# Mutating a minibinder against a bacterial family 2 glycosyl transferase

Target sequence: MSAPESSLTLVVPCHNEAARLDTTAFLDWVRGSASRRVCFVNDASTDETADVLNQLSEGHPQIAVLHLPRNHGKAGAVRAGMLQHTASEFVGFWDADLAAPLAEVEPLAQVFARHPTLQVVAGIRVLRFGATVQRSFVRHVLSRLFVTAAGFLLSLPAYDTQCGAKLFRCGVVQLLFAEPFVSPWLFDIELYLRLRRLYSDTGLGACVHEHPLTEWKAVGRSSLGFGDFVSAPFQLWRISRHYR

Starting binder sequence: MSEDEKEKILEILFFLIDRLQKSWMKLYYRKAKRKKDGDDGDGDEKDKKKMRKLRKILIFLMFVFLIFLIFRR

All structures and binding changes described here were predicted by computer rather than measured.

## L10V and L58Q

The starting binder was the first reference. Its L10, on helix 1, lay against target F137 and V138, while L58, on helix 2, met target T148, A149 and F152. Introducing L10V and L58Q was predicted to strongly disfavor binding.

V10 retained only F137 and Q58 only F152, and the binder shifted on the target. Shortening one leucine and making the other polar probably weakened the hydrophobic fit, though their effects could not be separated.

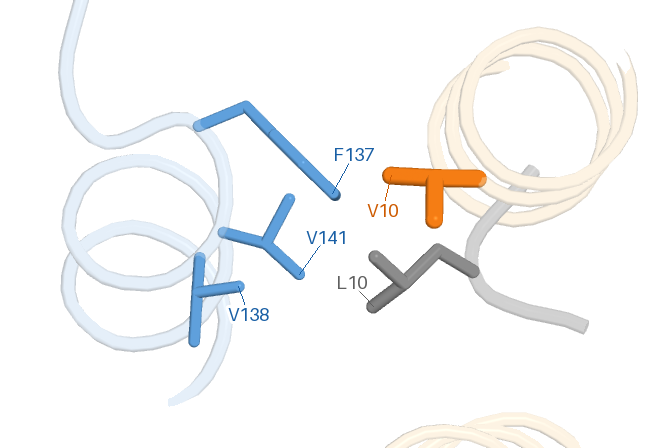
L10V beside target F137, V138 and V141, with the old side chain gray, the new one orange and target residues blue. Each close-up shows one of several predicted models, with close polar atoms joined by dashes; only those that persist from model to model count as bonds in the text.

## Q21N and M25R

On helix 1, Q21 touched target T148 and Y159 and hydrogen-bonded to R144 and the backbone of A158 and Y159. Binder M25 covered target P157, A158 and Y159. Once Q21N and M25R were introduced, the design became a tighter binder in the prediction.

N21 kept the A158 backbone bond and formed one to T148, giving up the others. R25 preserved the methionine's contacts, and binder L20 now reached target T148 and F152. The shorter amide may have let the helix settle closer, but neither mutation was tested alone. This variant became the reference.

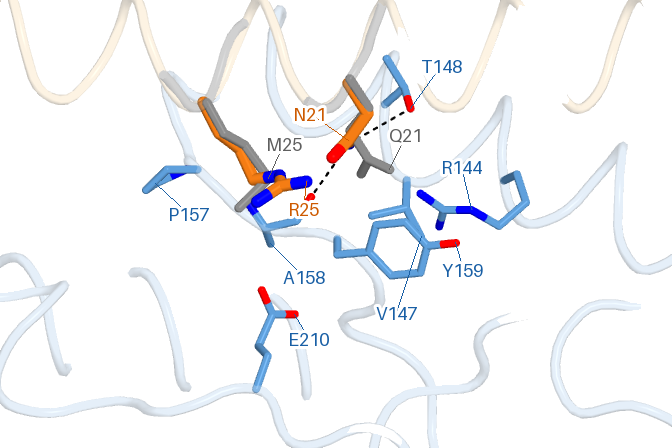
Q21N and M25R with target residues including R144, T148 and P157–Y159.

## L13Y and Y28H

Binder L13 only grazed target V141, whereas Y28 rested against target S155, P157 and D201 and hydrogen-bonded to D201. With L13Y and Y28H, the complex was expected to be far less stable.

The binder could not be placed reliably, so no contacts could explain the loss. A bulkier residue at 13 or a shorter reach at 28 might have been responsible.

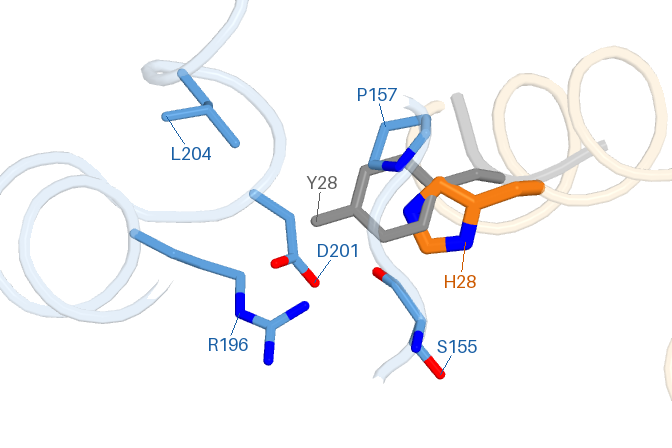
Y28H with target S155, P157, R196, D201 and L204.

## F14H and W24Y

Binder F14 sat among target L127, F137, H140, V141 and R144. Binder W24 lay across target G151, F152, S155 and L156, with a hydrogen bond to the L156 backbone. When the binder took on F14H and W24Y, the predicted result was an improvement in binding.

H14 stayed against L127, F137 and V141 and gained a hydrogen bond to H140. Y24 covered just G151 and F152, bonding to the G151 backbone. Histidine plausibly suited a site mixing nonpolar and polar groups, although the gain belonged to the pair. Both mutations were carried into the new reference.

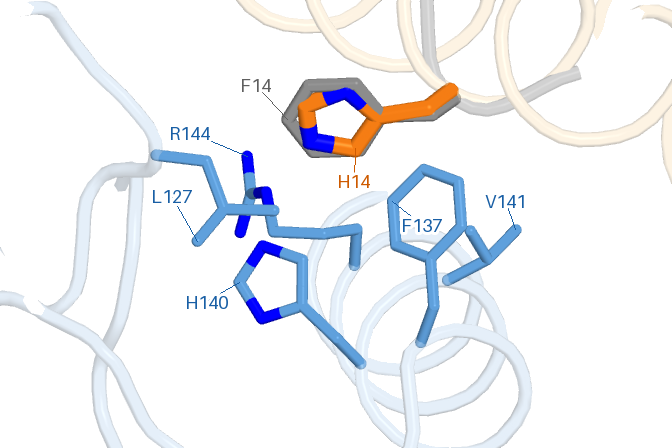
F14H with target L127, F137, H140, V141 and R144.

## L10W and F65S

In this reference, L10 contacted target F137, V138 and V141, and F65 on helix 2 covered target V141, L142 and L145. The L10W and F65S substitutions sharply reduced predicted affinity.

W10 additionally reached L142, but S65 merely brushed L145, and binder H14 lost its bond to target H140. Removing a large ring from this hydrophobic patch was a likely cost, and the tryptophan may also have disturbed its neighbors. The reference was unchanged.

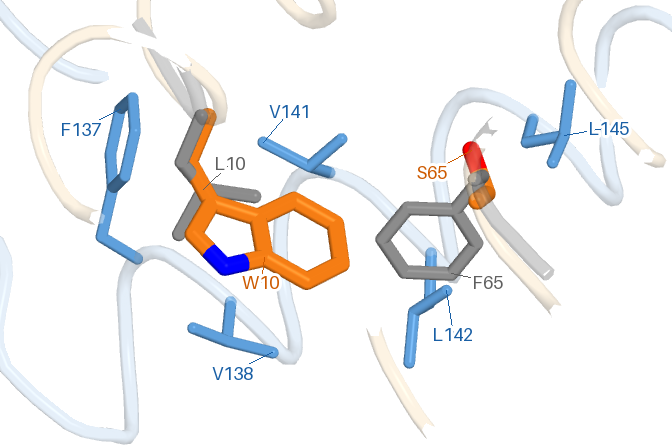
L10W and F65S with target F137, V138, V141, L142 and L145.

## K33E and R72K

Binder K33 had only a faint contact with target T202, as did R72 with target V138. K33E and R72K together had a neutral influence on predicted binding.

E33 remained marginal, while K72 settled against V138. Both positions seemed too peripheral to matter much, even with a charge reversal at 33. Neither mutation was kept.

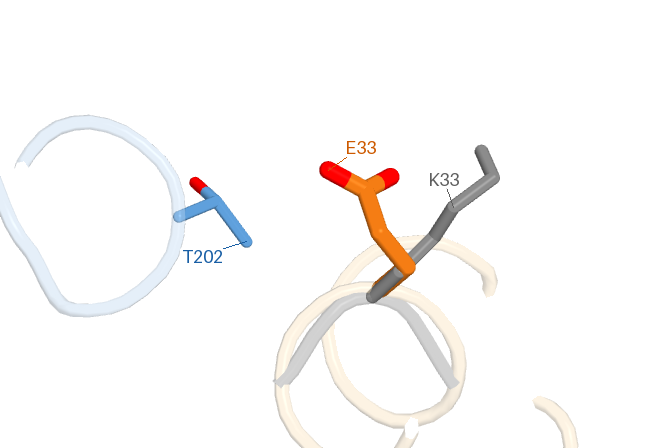
K33E near target T202.

## E11M and M62I

Binder E11 leaned on target F137, and M62 on target L145. Once E11M and M62I were introduced, the modelled binder was neither appreciably tighter nor weaker.

Each new side chain kept the same partner. Isoleucine preserved the nonpolar character of position 62, and the greasier residue at 11 found no further contacts, which may explain the tie. The reference stood.

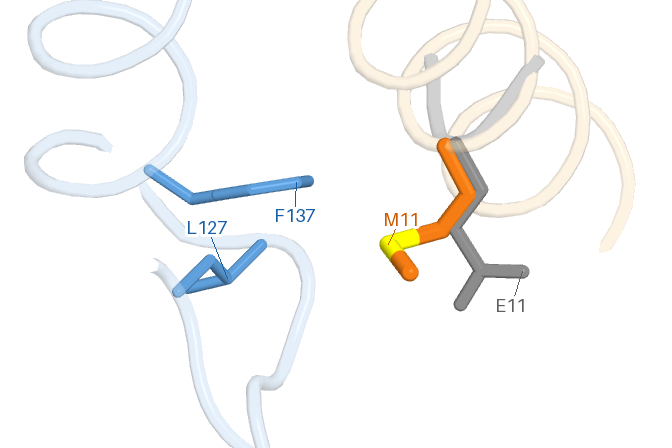
E11M with target L127 and F137.

## E11Q and K36E

The next variant changed E11, beside target F137, along with K36, which touched target T202. With E11Q and K36E, the complex was predicted to be about as stable as before.

Both contacts survived. Neither original residue had formed a salt bridge to the target, so their charges were probably dispensable. The mutations were not retained.

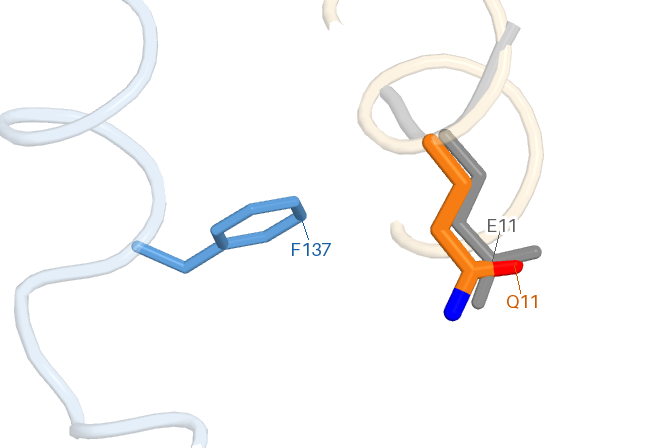
E11Q beside target F137.

## Y28W and M51F

Binder Y28 contacted target S155 and P157 and hydrogen-bonded to D201, while M51 on helix 2 touched target F152. Taking on Y28W and M51F brought essentially no change in computed binding.

W28 traded the D201 bond for bonds to the side chain and backbone of S155, and reached L204. F51 scarcely met F152, and binder Y29 lost its bond to the target's G205 backbone. Gains and losses may have cancelled, and the reference stayed.

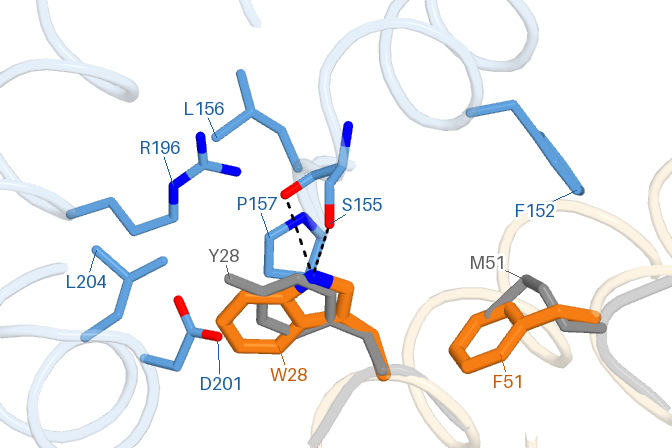
Y28W and M51F with target residues including F152, S155, P157, D201 and L204.

## Y28H and L58Y

This variant altered Y28, with its bond to target D201, and L58, which lay against target A149 and F152. Y28H and L58Y greatly reduced predicted affinity.

H28 kept S155 and P157 but lost D201. Y58 spread onto L145 and T148 and bonded to the L145 backbone, yet binder H14, L20 and N21 each lost a contact. The tyrosine may have nudged helix 1 out of position. However, Y28H had also appeared in an earlier large loss, making it an equally plausible cause.

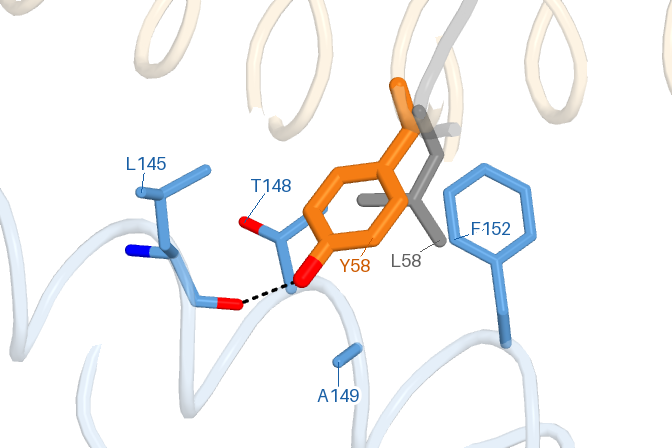
L58Y with target L145, T148, A149 and F152.

## N21H and R25F

Binder N21 touched target Y159 and hydrogen-bonded to T148 and the A158 backbone, while R25 lay along target P157 and A158. Placing N21H and R25F in this region was predicted to heavily disfavor binding.

H21 kept those bonds and added one to R144, and F25 extended to Y159. Binder Y29 lost its bond to the target's G205 backbone, but the contacts did not explain so large a drop. The variant was set aside.

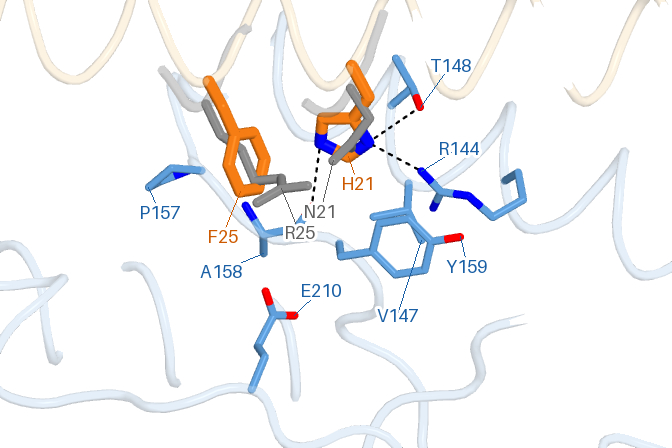
N21H and R25F with target residues including R144, T148 and P157–Y159.

## S23E and M62I

Binder S23 had no consistent partner on the target, and M62 touched target L145. After S23E and M62I, the design was predicted to bind about as tightly as the reference.

E23 likewise made no lasting contact, and I62 again met L145, supporting the idea that either nonpolar residue could serve there. Neither change was adopted.

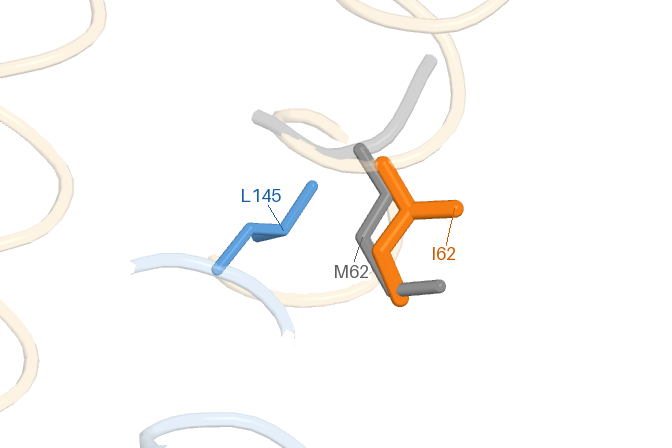
M62I beside target L145.

## N21D and F65H

Binder N21 supplied hydrogen bonds to target T148 and the A158 backbone, and F65 covered target V141, L142 and L145. With N21D and F65H, the modelled complex became much less stable.

No dependable binding arrangement emerged, leaving only chemical inference. Aspartate lacks asparagine's side-chain hydrogen-bond donor, and histidine is more polar than phenylalanine, so either could have mismatched its site.

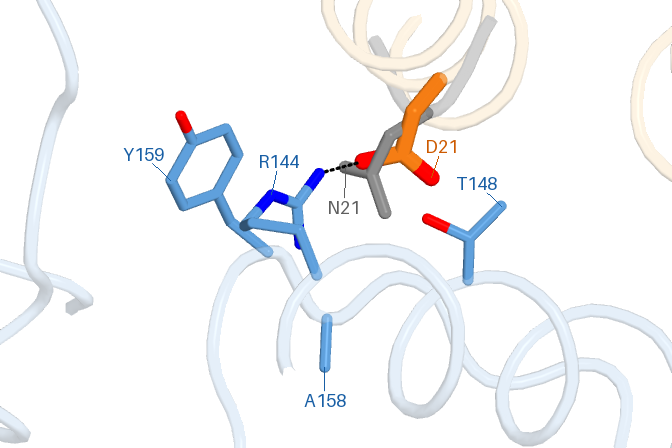
N21D with target R144, T148, A158 and Y159.

## R55M and R72N

On helix 2, R55 rested against target F152, and R72 just skimmed target V138. Taking on R55M and R72N left predicted binding much the same.

M55 kept the F152 contact, suggesting that arginine's charge was unnecessary there. N72 had no regular partner, at no apparent cost. The reference was retained.

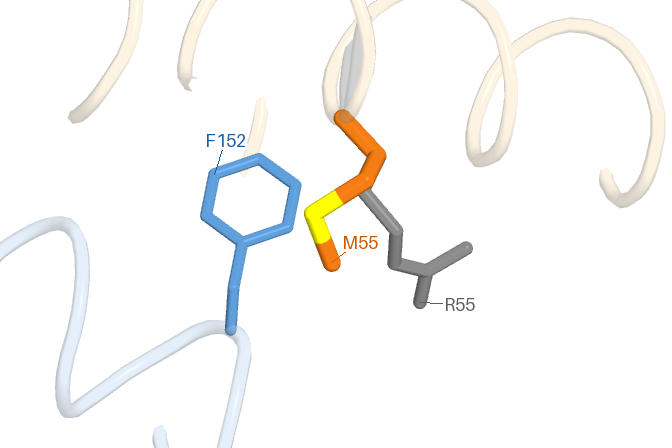
R55M beside target F152.

## N21E and R25V

Binder N21 and R25 together spanned target T148 and the P157–Y159 loop segment. The N21E and R25V substitutions reduced predicted affinity.

E21 touched only Y159, with both hydrogen bonds gone, and V25 touched only P157. Binder H14 also lost target V141, and L20 lost T148. An acid unable to donate hydrogen bonds, paired with a short branched neighbor, probably held this region less well. The pair was dropped.

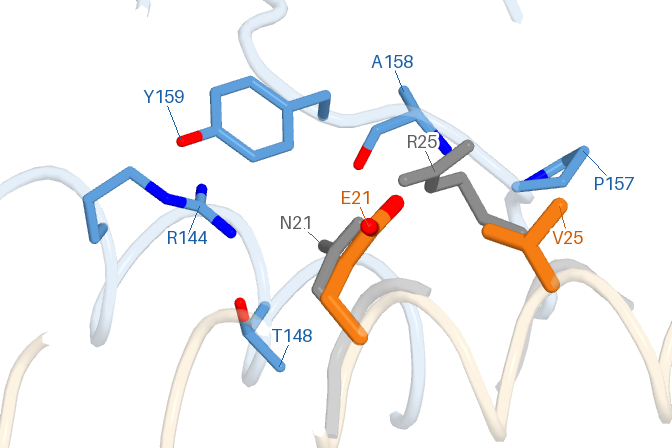
N21E and R25V with target R144, T148 and P157–Y159.

## Y28W and R55E

Binder Y28 sat by target S155, P157 and D201, and R55 by target F152. Y28W and R55E were predicted to have a neutral influence on binding.

W28 again bonded to S155 in place of D201, and also touched R196 and L204. E55 still met F152 despite the reversed charge. Tryptophan thus appeared to be a workable alternative at 28, but the reference did not change.

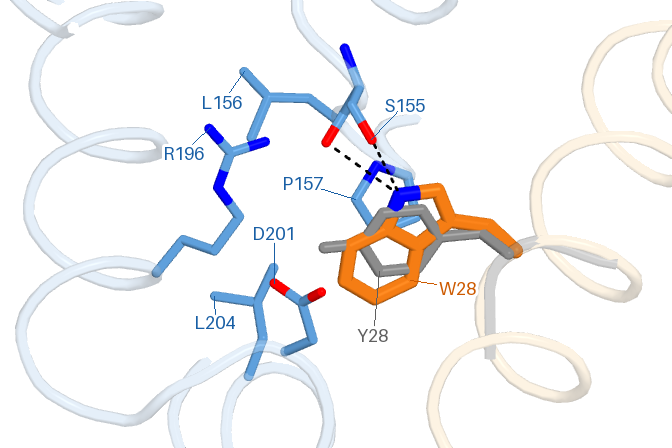
Y28W with target residues including S155, P157, R196, D201 and L204.

## A32S and R55W

Binder A32 touched target D201 and T202, while R55 contacted target F152. Once A32S and R55W were introduced, the binder was neither tighter nor weaker to any clear degree in the prediction.

S32 kept only D201, and W55 added target L153. These small exchanges probably lay at the tolerant edges of the interface, and neither was kept.

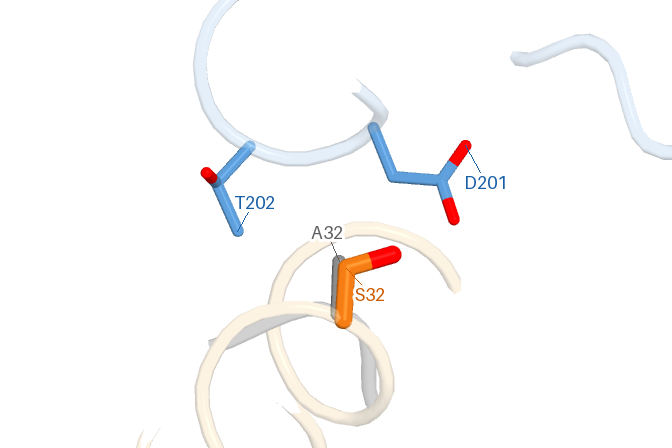
A32S with target D201 and T202.

## N21W and Y24F

Binder N21 bonded to target T148 and the A158 backbone. Y24 covered target G151 and F152 and bonded to the G151 backbone. With N21W and Y24F, the complex was expected to be roughly as stable as before.

W21 lost T148 but lay along P157–Y159 and still bonded to the A158 backbone. F24 gave up its hydrogen bond while extending to S155 and L156. Broader packing may have offset the lost bonds, showing that position 21 did not have to be small. The reference remained.

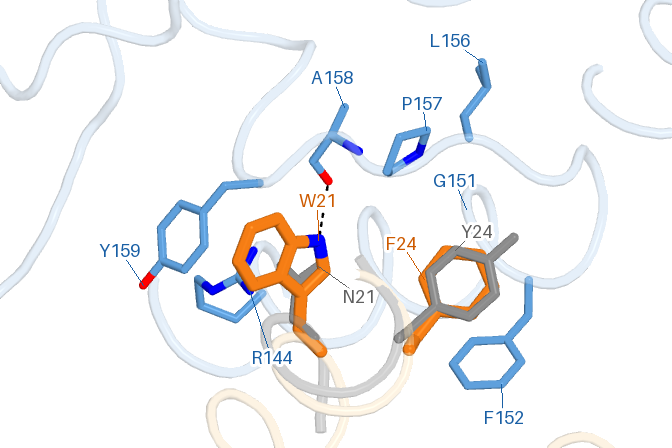
N21W and Y24F with target residues including G151, F152 and L156–Y159.

## The resulting design

The best design carried F14H, Q21N, W24Y and M25R. It was predicted to bind far better than the starting binder, with a confidently modelled interface.

Its sequence: MSEDEKEKILEILHFLIDRLNKSYRKLYYRKAKRKKDGDDGDGDEKDKKKMRKLRKILIFLMFVFLIFLIFRR

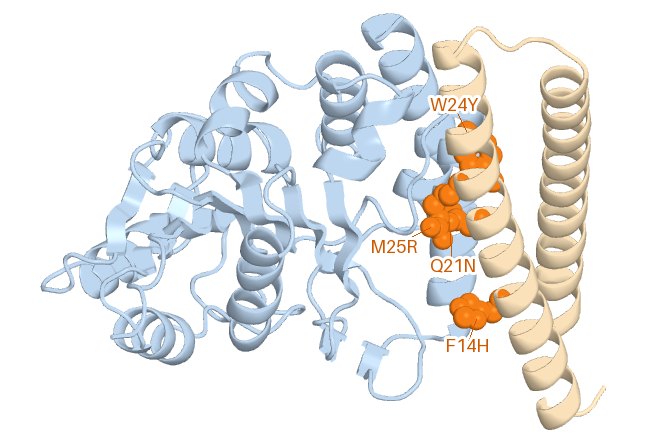
The whole final complex, with the target pale blue, the binder pale orange and side chains that differ from the start as orange spheres.

## What the predictions favored at this target

Because mutations came in pairs, preferences at single positions remained inferences. The predictions favored hydrophobic cover for the target's helical surface from F137 to F152, supplied by binder L10, L58 and F65 alongside I17 and L20. Every variant that changed 10, 58 or 65 fared much worse, arguing against resizing those leucines or making 58 or 65 polar.

Along helix 1, they favored histidine at 14, bonding to target H140, and an aromatic ring at 24 over target G151 and F152. Position 21 did best with a neutral hydrogen-bond donor toward the target's A158 backbone, either asparagine or, alongside F24, tryptophan. Acids at 21 appeared only in losses, as did histidine despite its hydrogen bonds. Arginine at 25 accompanied a gain, whereas phenylalanine and valine accompanied losses. Position 28 favored tyrosine or tryptophan over histidine for spanning target S155, P157 and D201. Binder D18, never varied, formed a salt bridge with target R144 and a hydrogen bond to Y159.

Binder positions 11, 23, 32, 33, 36, 51, 55, 62 and 72 tolerated the changes tried without improving predicted binding. Extra contacts alone were a poor guide, and the predictions favored preserving the hydrophobic core while tuning helix 1 at positions 14, 21, 24 and 25.